# Reading an Antibody Interface on Glutaredoxin

The target is a glutaredoxin from Gammaproteobacteria, one of a family of small proteins that carry out thiol-disulfide exchange. The binder is an antibody Fv, a heavy-chain and a light-chain variable domain, each numbered sequentially from its first residue.

Target sequence: MPKVIIYSKAHCPYCDMAKEFFTEKNISFEEIRIDLDADKRDEMLRLSNNRRTVPQIFINGQSIGGYDDLIALSKSGKLNELLQ

Starting design: VH: EVQLVESGGGLVQPGGSLRLSCEASEIDIELFLMNWVRQAPGKGLEWVSIIQSNGKTYYADSVKGRFTISRDNSKNTMYLQMNSLRAEDTAVYYCARHASDGALKFWGQGTLVTVSS VL: QSVLTQPPSVSAAPGQKVTISCSGSSSISDSAGFSWYQQLPGTAPKLLIYDNDERPSGIPDRFSGSKSGTSATLGITGLQTGDEADYYCGTADDSGTVIVFGGGTKLTVL

Predicted complex (target, then binder):
Amino acid sequence: MPKVIIYSKAHCPYCDMAKEFFTEKNISFEEIRIDLDADKRDEMLRLSNNRRTVPQIFINGQSIGGYDDLIALSKSGKLNELLQ
Amino acid sequence: EVQLVESGGGLVQPGGSLRLSCEASEIDIELFLMNWVRQAPGKGLEWVSIIQSNGKTYYADSVKGRFTISRDNSKNTMYLQMNSLRAEDTAVYYCARHASDGALKFWGQGTLVTVSS
Amino acid sequence: QSVLTQPPSVSAAPGQKVTISCSGSSSISDSAGFSWYQQLPGTAPKLLIYDNDERPSGIPDRFSGSKSGTSATLGITGLQTGDEADYYCGTADDSGTVIVFGGGTKLTVL
């Protein structure tokens, strides 16, 4: 039962690509819009160790980073381990 | 290490056509935003076109209707088909890959296109 | 007219500091991240700064970036003759997809 959280904003193509990535794999995720809630932007900064860009992706509480990091994990085969 | 290698540049007459190729190694181009950027001699950088992982494409106004970006994922190669070429299309054409934050992190060496009678 | 405006040239002596400005029009999203590129003569551009102030691995900390509203600044300290190059700022448009470059700034070191 993976818990996936994606911090995002409007007008963000990589945010859309990250969400599509999980949807195509039939993995549900919670989207947190930092452009709609400043407290969530502060939360993202704290949990990602001051990464200011979206998307920021968390799997079972672990910070994965952004879209580049997600794709790297997928290519290495390590993503399946995190989704357990 | 990641490499992007452009090819297909050359001399062509106005109104002609040319197809540029960008072959990638160490990355899978179907998973990223891939771009063409050009630079006329002695001029600045001009974004030309992008292809997204889902296949959507976008173009600068100066090339819309004349240029088509595409890719062949089995060859890990991106293309730029350039039709109805004009003198102002003369430039070095670079392929480049977006990082997740919108910056262009990886660049090829460029290929020169000269449009001249 | 360019959405991003840079001075055409700047100059300074070796060892000194220089800044290069990049002024965005009101159509630039204030959440957009600015990038900076160095292009040495005869070479492809090289990413110096992304996301306003982050440096890729291998870029020395004498290169710095900042953003204020829709404008960005590249700072270079301890100038070396090898820093003589063209410098471009870049960002995404309102759609987040189209890349916009500044016109470039030629840095002359002497």

The structures and the outcomes are both computed: a structure prediction model's interface score, not an assay, decides each label.

In the starting model the heavy chain does most of the work. From CDR-H1, the L31 backbone hydrogen-bonds to target Y67, L31 and F32 pack on target I71, and L33 packs on target Y14 and M17. From CDR-H3, R97 forms a salt bridge with target D68, H98 packs on target Y14, and S100 packs on target Y67 and D68.

Each step below applies its substitutions to the best design so far.

## Step 1: CDR-H1 and CDR-L3

Tell me what heavy-chain L33I + light-chain T97F does to affinity for the target.

Prediction: Leaves it unchanged, so the starting design stays the best so far. Heavy-chain L33 packs on target Y14 and M17; I33 keeps both, adds P13, and its backbone hydrogen-bonds to Y14. Light-chain T97 only grazes target P13, whereas F97 packs on it. Isoleucine is close to leucine in size and greasiness, which probably explains why it is tolerated.

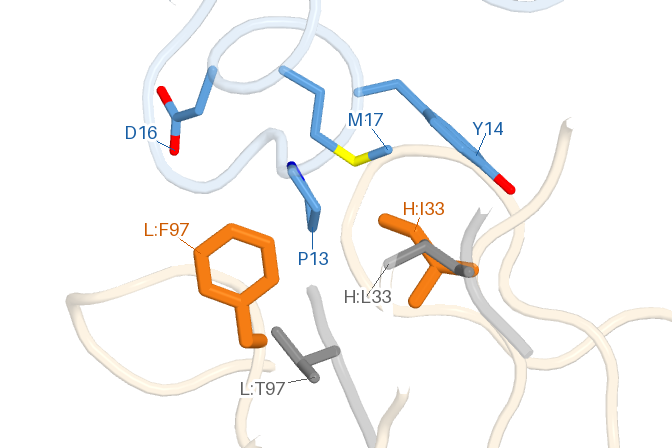
Heavy-chain L33I and light-chain T97F near target P13, Y14, D16 and M17, with old side chains gray, new ones orange and target residues blue. Only one of the repeated predictions is pictured each time, with dashes for its possible hydrogen bonds; only those that persist from model to model count as bonds in the text.

## Step 2: CDR-H3 and CDR-L2

I'd be thankful to know whether the heavy-chain R97Y + light-chain E54W variant loses or gains affinity relative to the best design so far.

Prediction: It loses affinity, and neither substitution is kept. Heavy-chain R97 starts in a salt bridge with target D68, and light-chain E54 lightly touches target R52. The model places neither new side chain reliably, so no new contacts can be read. Both substitutions remove a charge facing an opposite charge, a plausible but unproven reason for the loss.

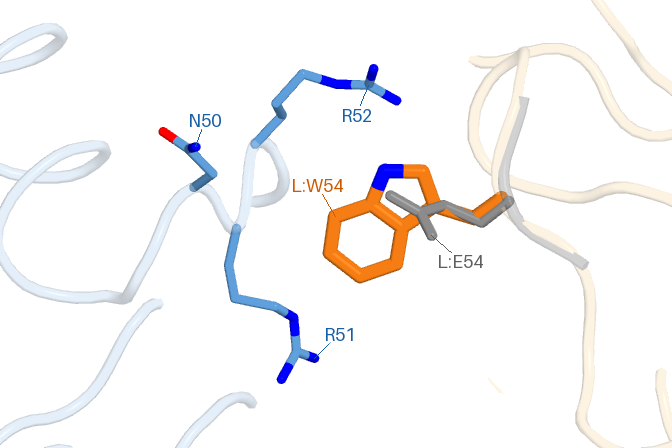
Light-chain E54W near target N50, R51 and R52, with the variant laid onto the earlier design's pose.

## Step 3: CDR-L1 and CDR-L3

Predict the outcome of light-chain S31E + D94S on complex formation with the target.

Prediction: Complex formation is expected to be unaffected, and the best design so far stands. Light-chain S31 has no steady contact; E31 packs on target A10 but sits near D35, another acid. Light-chain D94 and its replacement S94 both merely graze target H11. Elsewhere, heavy-chain D101 gains packing on target T53. E31's new packing may be offset by like-charge repulsion.

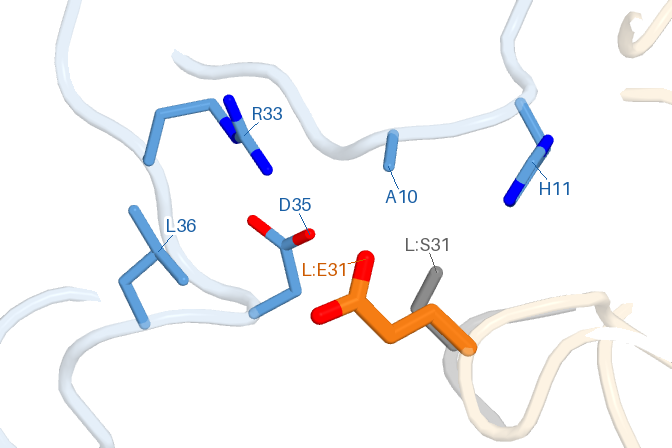
Light-chain S31E near target A10, H11, R33, D35 and L36, with the old binder laid onto the new pose.

## Step 4: CDR-H3 and CDR-L1

Which direction does binding move with heavy-chain R97Y + light-chain S31D?

Prediction: Upward, and both substitutions carry forward. Heavy-chain R97 gives up its salt bridge with target D68, but Y97 hydrogen-bonds to the same residue. Light-chain S31 has no steady contact, while D31 lightly touches target K9, where its negative charge may help. Heavy-chain D28 also gains packing on target K75. The pair moves together, so neither substitution earns sole credit.

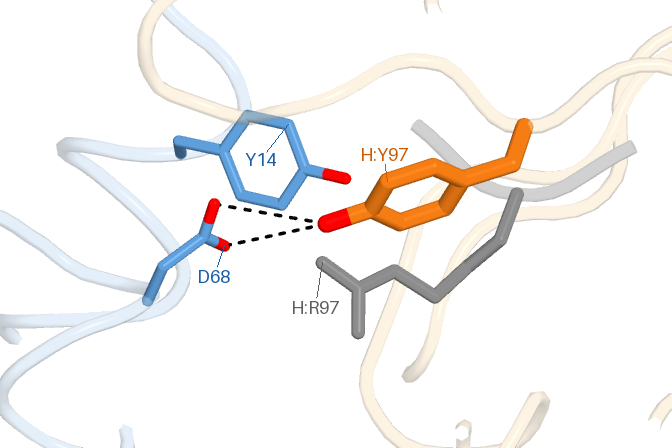
Heavy-chain R97Y near target Y14 and D68.

## Step 5: three positions in CDR-H3

Does the heavy-chain Y97R + H98L + D101E variant show enhanced affinity over the best design so far?

Prediction: Yes, enhanced, and all three carry forward. R97 replaces Y97's hydrogen bond to target D68 with a salt bridge. At 98 the backbone hydrogen bond to target Y14 persists, and L98 also packs there. D101 sits near target D68; E101 remains close to D68 and D69 but packs on T53, perhaps because its side chain is longer. Heavy-chain D28 and F32 lose their packing on target K75 and D68. The gain belongs to the trio.

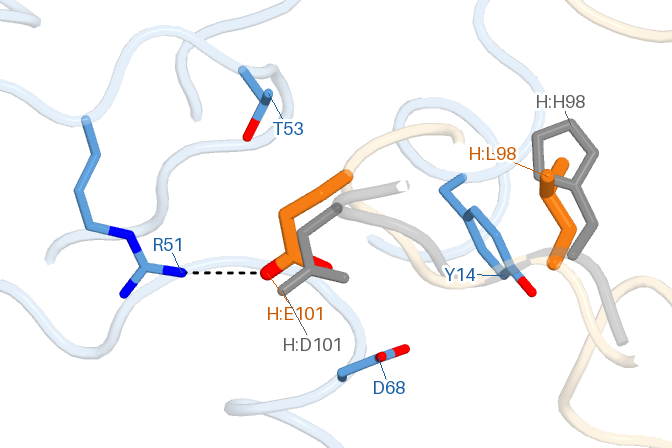
Heavy-chain H98L and D101E near target Y14, R51, T53 and D68.

## Step 6: CDR-H1 and CDR-H3

Could you tell me how binding shifts, if at all, with the heavy-chain L33F + S100F variant?

Prediction: It shifts far downward, and neither is kept. Heavy-chain L33 packs on target P13, Y14 and M17, and its backbone hydrogen-bonds to Y14. S100 packs on target Y14 and Y67, and its side chain hydrogen-bonds to the D68 backbone. Neither phenylalanine settles into a reliable position. Both are larger than the residues they replace, so crowding is a reasonable inference.

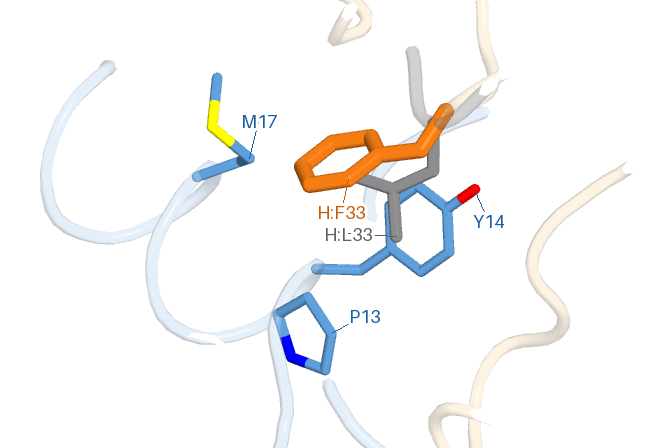
Heavy-chain L33F near target P13, Y14 and M17.

## Step 7: CDR-H3

Tell me what heavy-chain E101R does to affinity for the target.

Prediction: Lowers it greatly, and E101 stays. E101 packs on target T53 while lying near the acids D68 and D69, so arginine looks attractive on paper. Instead the whole pose shifts: R101 packs on target K9, H11 and C12 and hydrogen-bonds to the A10 backbone, while S100 loses its packing on Y14 and Y67. R101 now lies near K9, also positive, which probably hurts. With only one substitution made, the drop is its own.

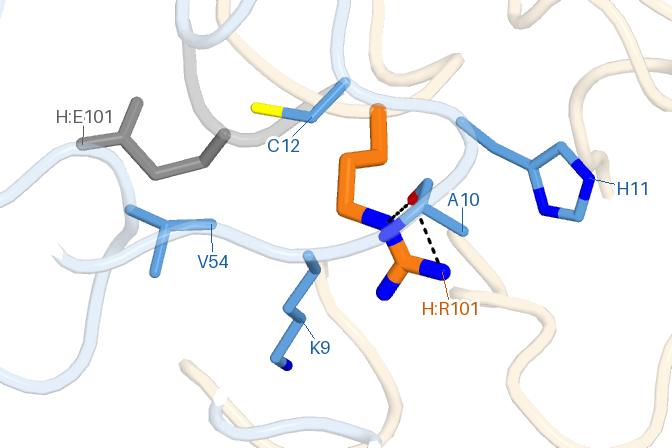
Heavy-chain E101R near target K9, A10, H11, C12 and V54, with the old binder laid onto the new pose.

## Step 8: CDR-H1 and CDR-L3

Does the heavy-chain E30S + light-chain I99Y variant lose or gain affinity relative to the best design so far?

Prediction: It gains affinity, and both carry forward. Neither position has a steady target contact before or after the change. The contacts therefore don't explain the gain, nor show which substitution matters.

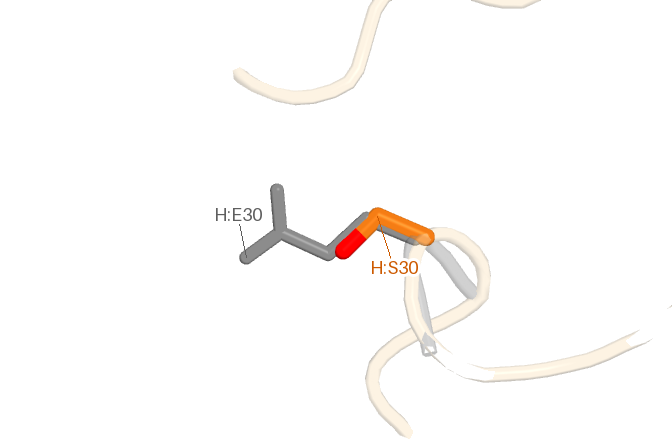
Heavy-chain E30S, with no target residue close enough to be drawn.

## Step 9: CDR-H1, CDR-L1 and CDR-L2

Predict the outcome of heavy-chain L33V + light-chain G33D + N52E on complex formation with the target.

Prediction: Complex formation is expected to be disfavoured, and none is kept. Heavy-chain V33 retains the backbone hydrogen bond and packing at target Y14 but loses L33's packing on P13, as might be expected of a smaller side chain. Light-chain G33 has no steady contact, and D33 only brushes target T53. Light-chain N52 grazes target R52, and E52 forms a salt bridge with it, yet that doesn't rescue the trio.

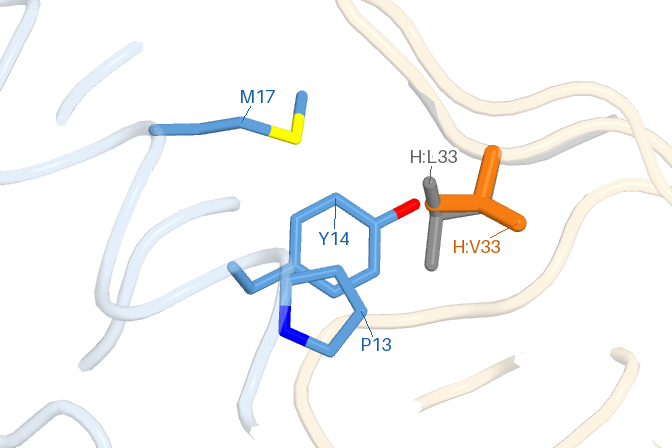
Heavy-chain L33V near target P13, Y14 and M17.

## Step 10: CDR-H2 and CDR-L1

Which direction does binding move with heavy-chain Q52W + S53G + light-chain D30E?

Prediction: Nowhere; it stays flat, and the best design so far is retained. Heavy-chain Q52 and W52 both pack on target P13, so the larger ring finds no additional partner. S53 packs on target M17, while G53, lacking a side chain, only grazes it. Light-chain position 30 has no steady contact either way.

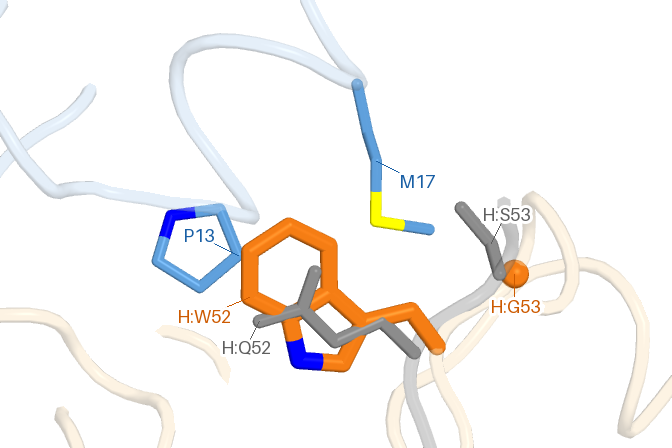
Heavy-chain Q52W and S53G near target P13 and M17.

## Step 11: CDR-H3 and CDR-L2

Does the heavy-chain S100M + light-chain E54Y variant show enhanced affinity over the best design so far?

Prediction: No, greatly diminished, and neither is kept. Heavy-chain S100 packs on target Y14 and Y67 and hydrogen-bonds to D68 through both backbone and side chain. M100 packs on Y14, T53, P55 and G66 but loses those hydrogen bonds; its side chain cannot replace serine's hydroxyl. Light-chain E54 trades a salt bridge with target R51 for packing on R52 and a hydrogen bond to the N50 backbone. The two effects aren't separable.

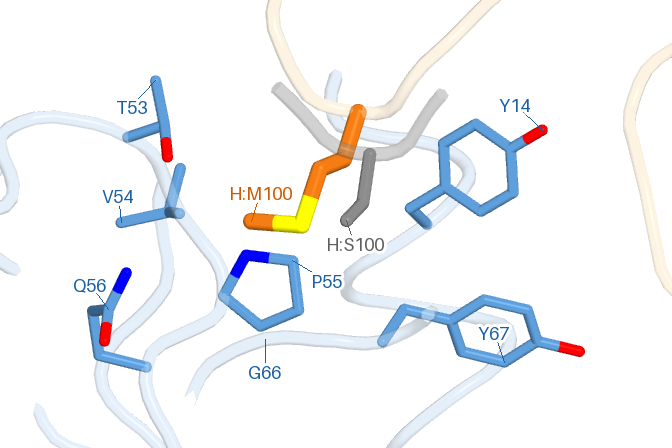
Heavy-chain S100M near target Y14, T53, V54, P55, Q56, G66 and Y67.

## Step 12: CDR-H1, CDR-H3 and CDR-L2

How does binding shift, if at all, with the heavy-chain F32K + E101N + light-chain D51Q variant?

Prediction: It shifts far downward, and none is kept. Heavy-chain F32 packs on target Y14, Y67 and I71; K32 scarcely reaches Y14. E101 sits near target D68 and D69, and N101 only skims T53. Light-chain D51 has a salt bridge with target R52, which Q51, being neutral, cannot keep; it hydrogen-bonds to T53 instead. New contacts at target K9 and H11 don't compensate.

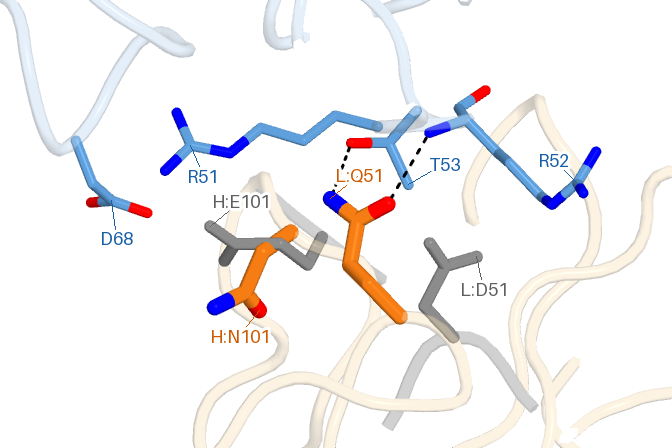
Heavy-chain E101N and light-chain D51Q near target R51, R52, T53 and D68.

## Step 13: CDR-H3 and CDR-L1

Tell me what heavy-chain L98H + light-chain D31S does to affinity for the target.

Prediction: Lowers it greatly, and neither is kept. At heavy-chain 98 the backbone hydrogen bond to target Y14 survives, and H98 even packs there. Light-chain D31 has no steady contact, and S31 just touches target K9. The one visible loss is S100's backbone hydrogen bond to target D68, which seems too little to explain so large a drop.

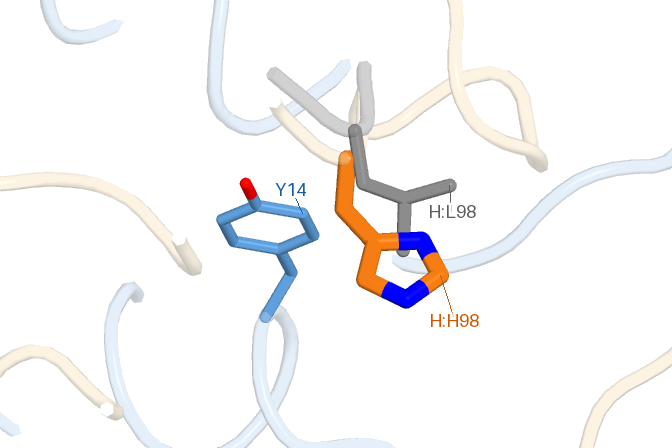
Heavy-chain L98H near target Y14.

## Step 14: CDR-H3 and CDR-L2

Does the heavy-chain A99F + light-chain D51R variant lose or gain affinity relative to the best design so far?

Prediction: It loses affinity, by a wide margin, and neither is kept. Heavy-chain A99 skims target Y14 and D68, while F99 packs on D68. Light-chain D51 forms a salt bridge with target R52; its replacement, light-chain R51, lies near the target's own R51. Swapping attraction for like-charge repulsion probably contributes, though A99F may too.

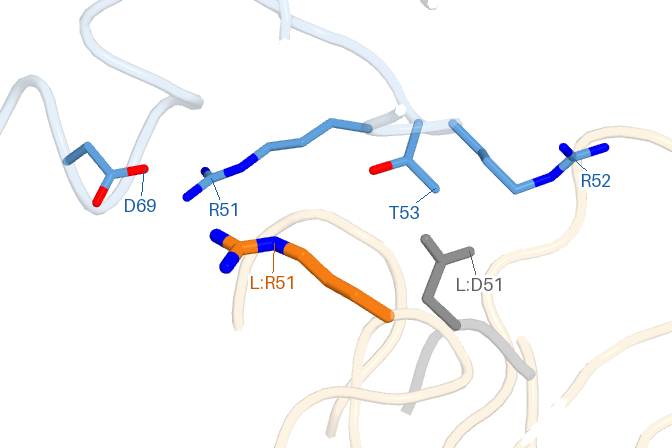
Light-chain D51R near target R51, R52, T53 and D69.

## Step 15: CDR-L3

Predict the outcome of light-chain A92G on complex formation with the target.

Prediction: Complex formation is expected to be favoured, and G92 carries forward. Position 92 has no steady target contact before or after. Nearby in the same loop, however, light-chain D94 gains a salt bridge with target K9, and S95 packs on H11. Losing even alanine's small side chain may let the loop settle differently. This substitution is made alone, so the gain is its own.

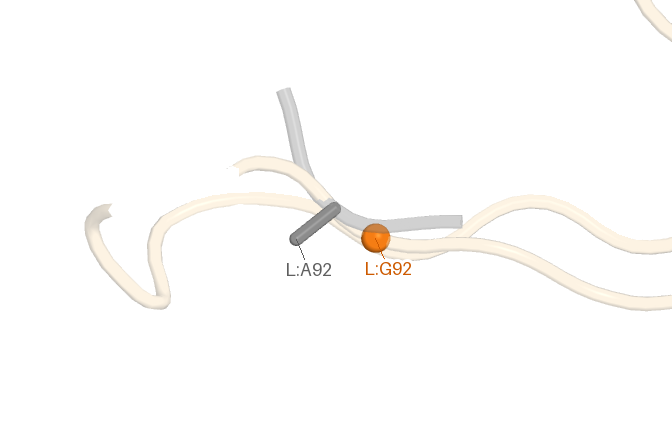
Light-chain A92G, with no target residue close enough to be drawn.

## Step 16: CDR-H1, CDR-H3 and CDR-L3

Which direction does binding move with heavy-chain L31F + E101Y + light-chain S95N?

Prediction: Downward, and none is kept. Heavy-chain F31 retains the backbone hydrogen bond to target Y67, and light-chain N95 still packs on target H11. The visible change is at heavy-chain 101: E101 has a salt bridge with target R51, whereas uncharged Y101 packs on D68. That lost charge pair is a likely contributor, not a proven cause.

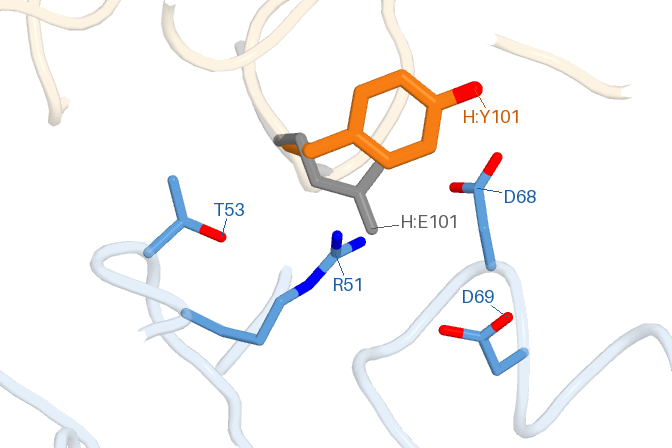
Heavy-chain E101Y near target R51, T53, D68 and D69.

## Step 17: CDR-H1 and CDR-L3

Does the heavy-chain L31I + light-chain D94S variant show enhanced affinity over the best design so far?

Prediction: No, comparable, and the best design so far stands. Heavy-chain I31 keeps the backbone hydrogen bond to target Y67 and adds packing on I71. Light-chain D94 loses its salt bridge with target K9, and S94 packs on C12 instead. The new packing may offset the lost charge pair.

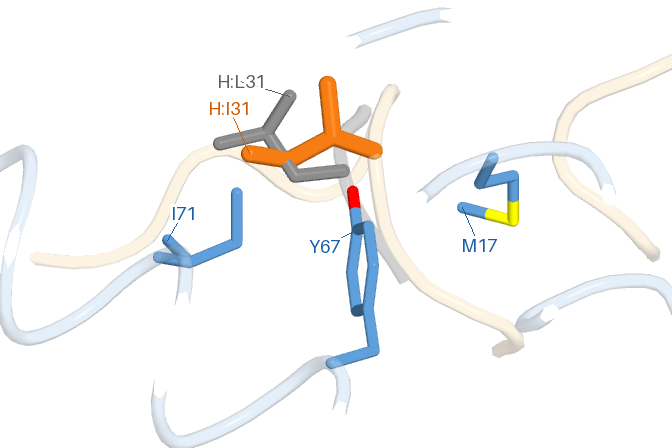
Heavy-chain L31I near target M17, Y67 and I71.

## Step 18: CDR-H1 and CDR-H3

How does binding shift, if at all, with the heavy-chain I29V + L98H + S100G variant?

Prediction: It shifts far downward, and none is kept. Position 29 has no steady contact either way. H98 keeps the backbone hydrogen bond to target Y14 and packs there. G100 keeps its backbone hydrogen bond to target D68 but, without a side chain, loses serine's other hydrogen bonds and its packing on Y14 and Y67. That is the clearest loss, though the three changes are not separated.

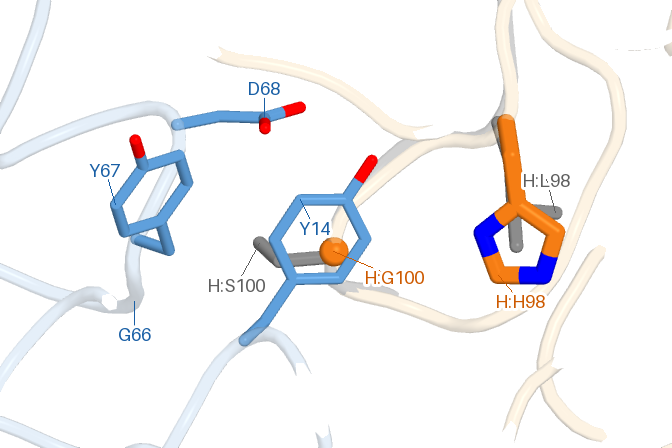
Heavy-chain L98H and S100G near target Y14, G66, Y67 and D68.

## The overall best

The best design overall is the one from step 15, predicted to be far better than the start. It differs by heavy-chain E30S + H98L + D101E and light-chain S31D + A92G + I99Y; heavy-chain 97 is arginine again.

Final design: VH: EVQLVESGGGLVQPGGSLRLSCEASEIDISLFLMNWVRQAPGKGLEWVSIIQSNGKTYYADSVKGRFTISRDNSKNTMYLQMNSLRAEDTAVYYCARLASEGALKFWGQGTLVTVSS VL: QSVLTQPPSVSAAPGQKVTISCSGSSSISDDAGFSWYQQLPGTAPKLLIYDNDERPSGIPDRFSGSKSGTSATLGITGLQTGDEADYYCGTGDDSGTVYVFGGGTKLTVL

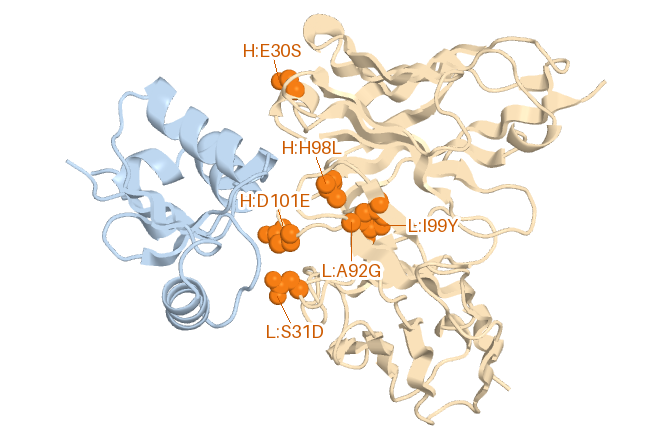
The whole final complex, with the target pale blue, the binder pale orange and the side chains that differ from the start as orange spheres.

## What this target wants from a binder

The predictions favor a heavy-chain core around target Y14, Y67 and D68. Heavy-chain 100 wants a small polar serine: phenylalanine, methionine and glycine each appear in a large drop, always with company. Position 33 suits leucine or isoleucine, while variants with valine or phenylalanine fall. Position 31 accepts leucine or isoleucine, and 32 seems to want its aromatic ring.

Charge needs care. Heavy-chain 101 favors glutamate, and arginine there is harmful on its own. Light-chain 51 appears to need aspartate facing target R52. Heavy-chain 97 can address target D68 as arginine or tyrosine, since each appears in an improved design. Leucine is the safer choice at heavy-chain 98, though the contacts don't say why.

Other positions look more forgiving: heavy-chain 52 and 53 tolerate change, and light-chain D94S is neutral in both pairings tried. Light-chain G92 helps without touching the target. Above all, avoid adding positive charge near target K9, R51 and R52, or bulk at heavy-chain 33 and 100.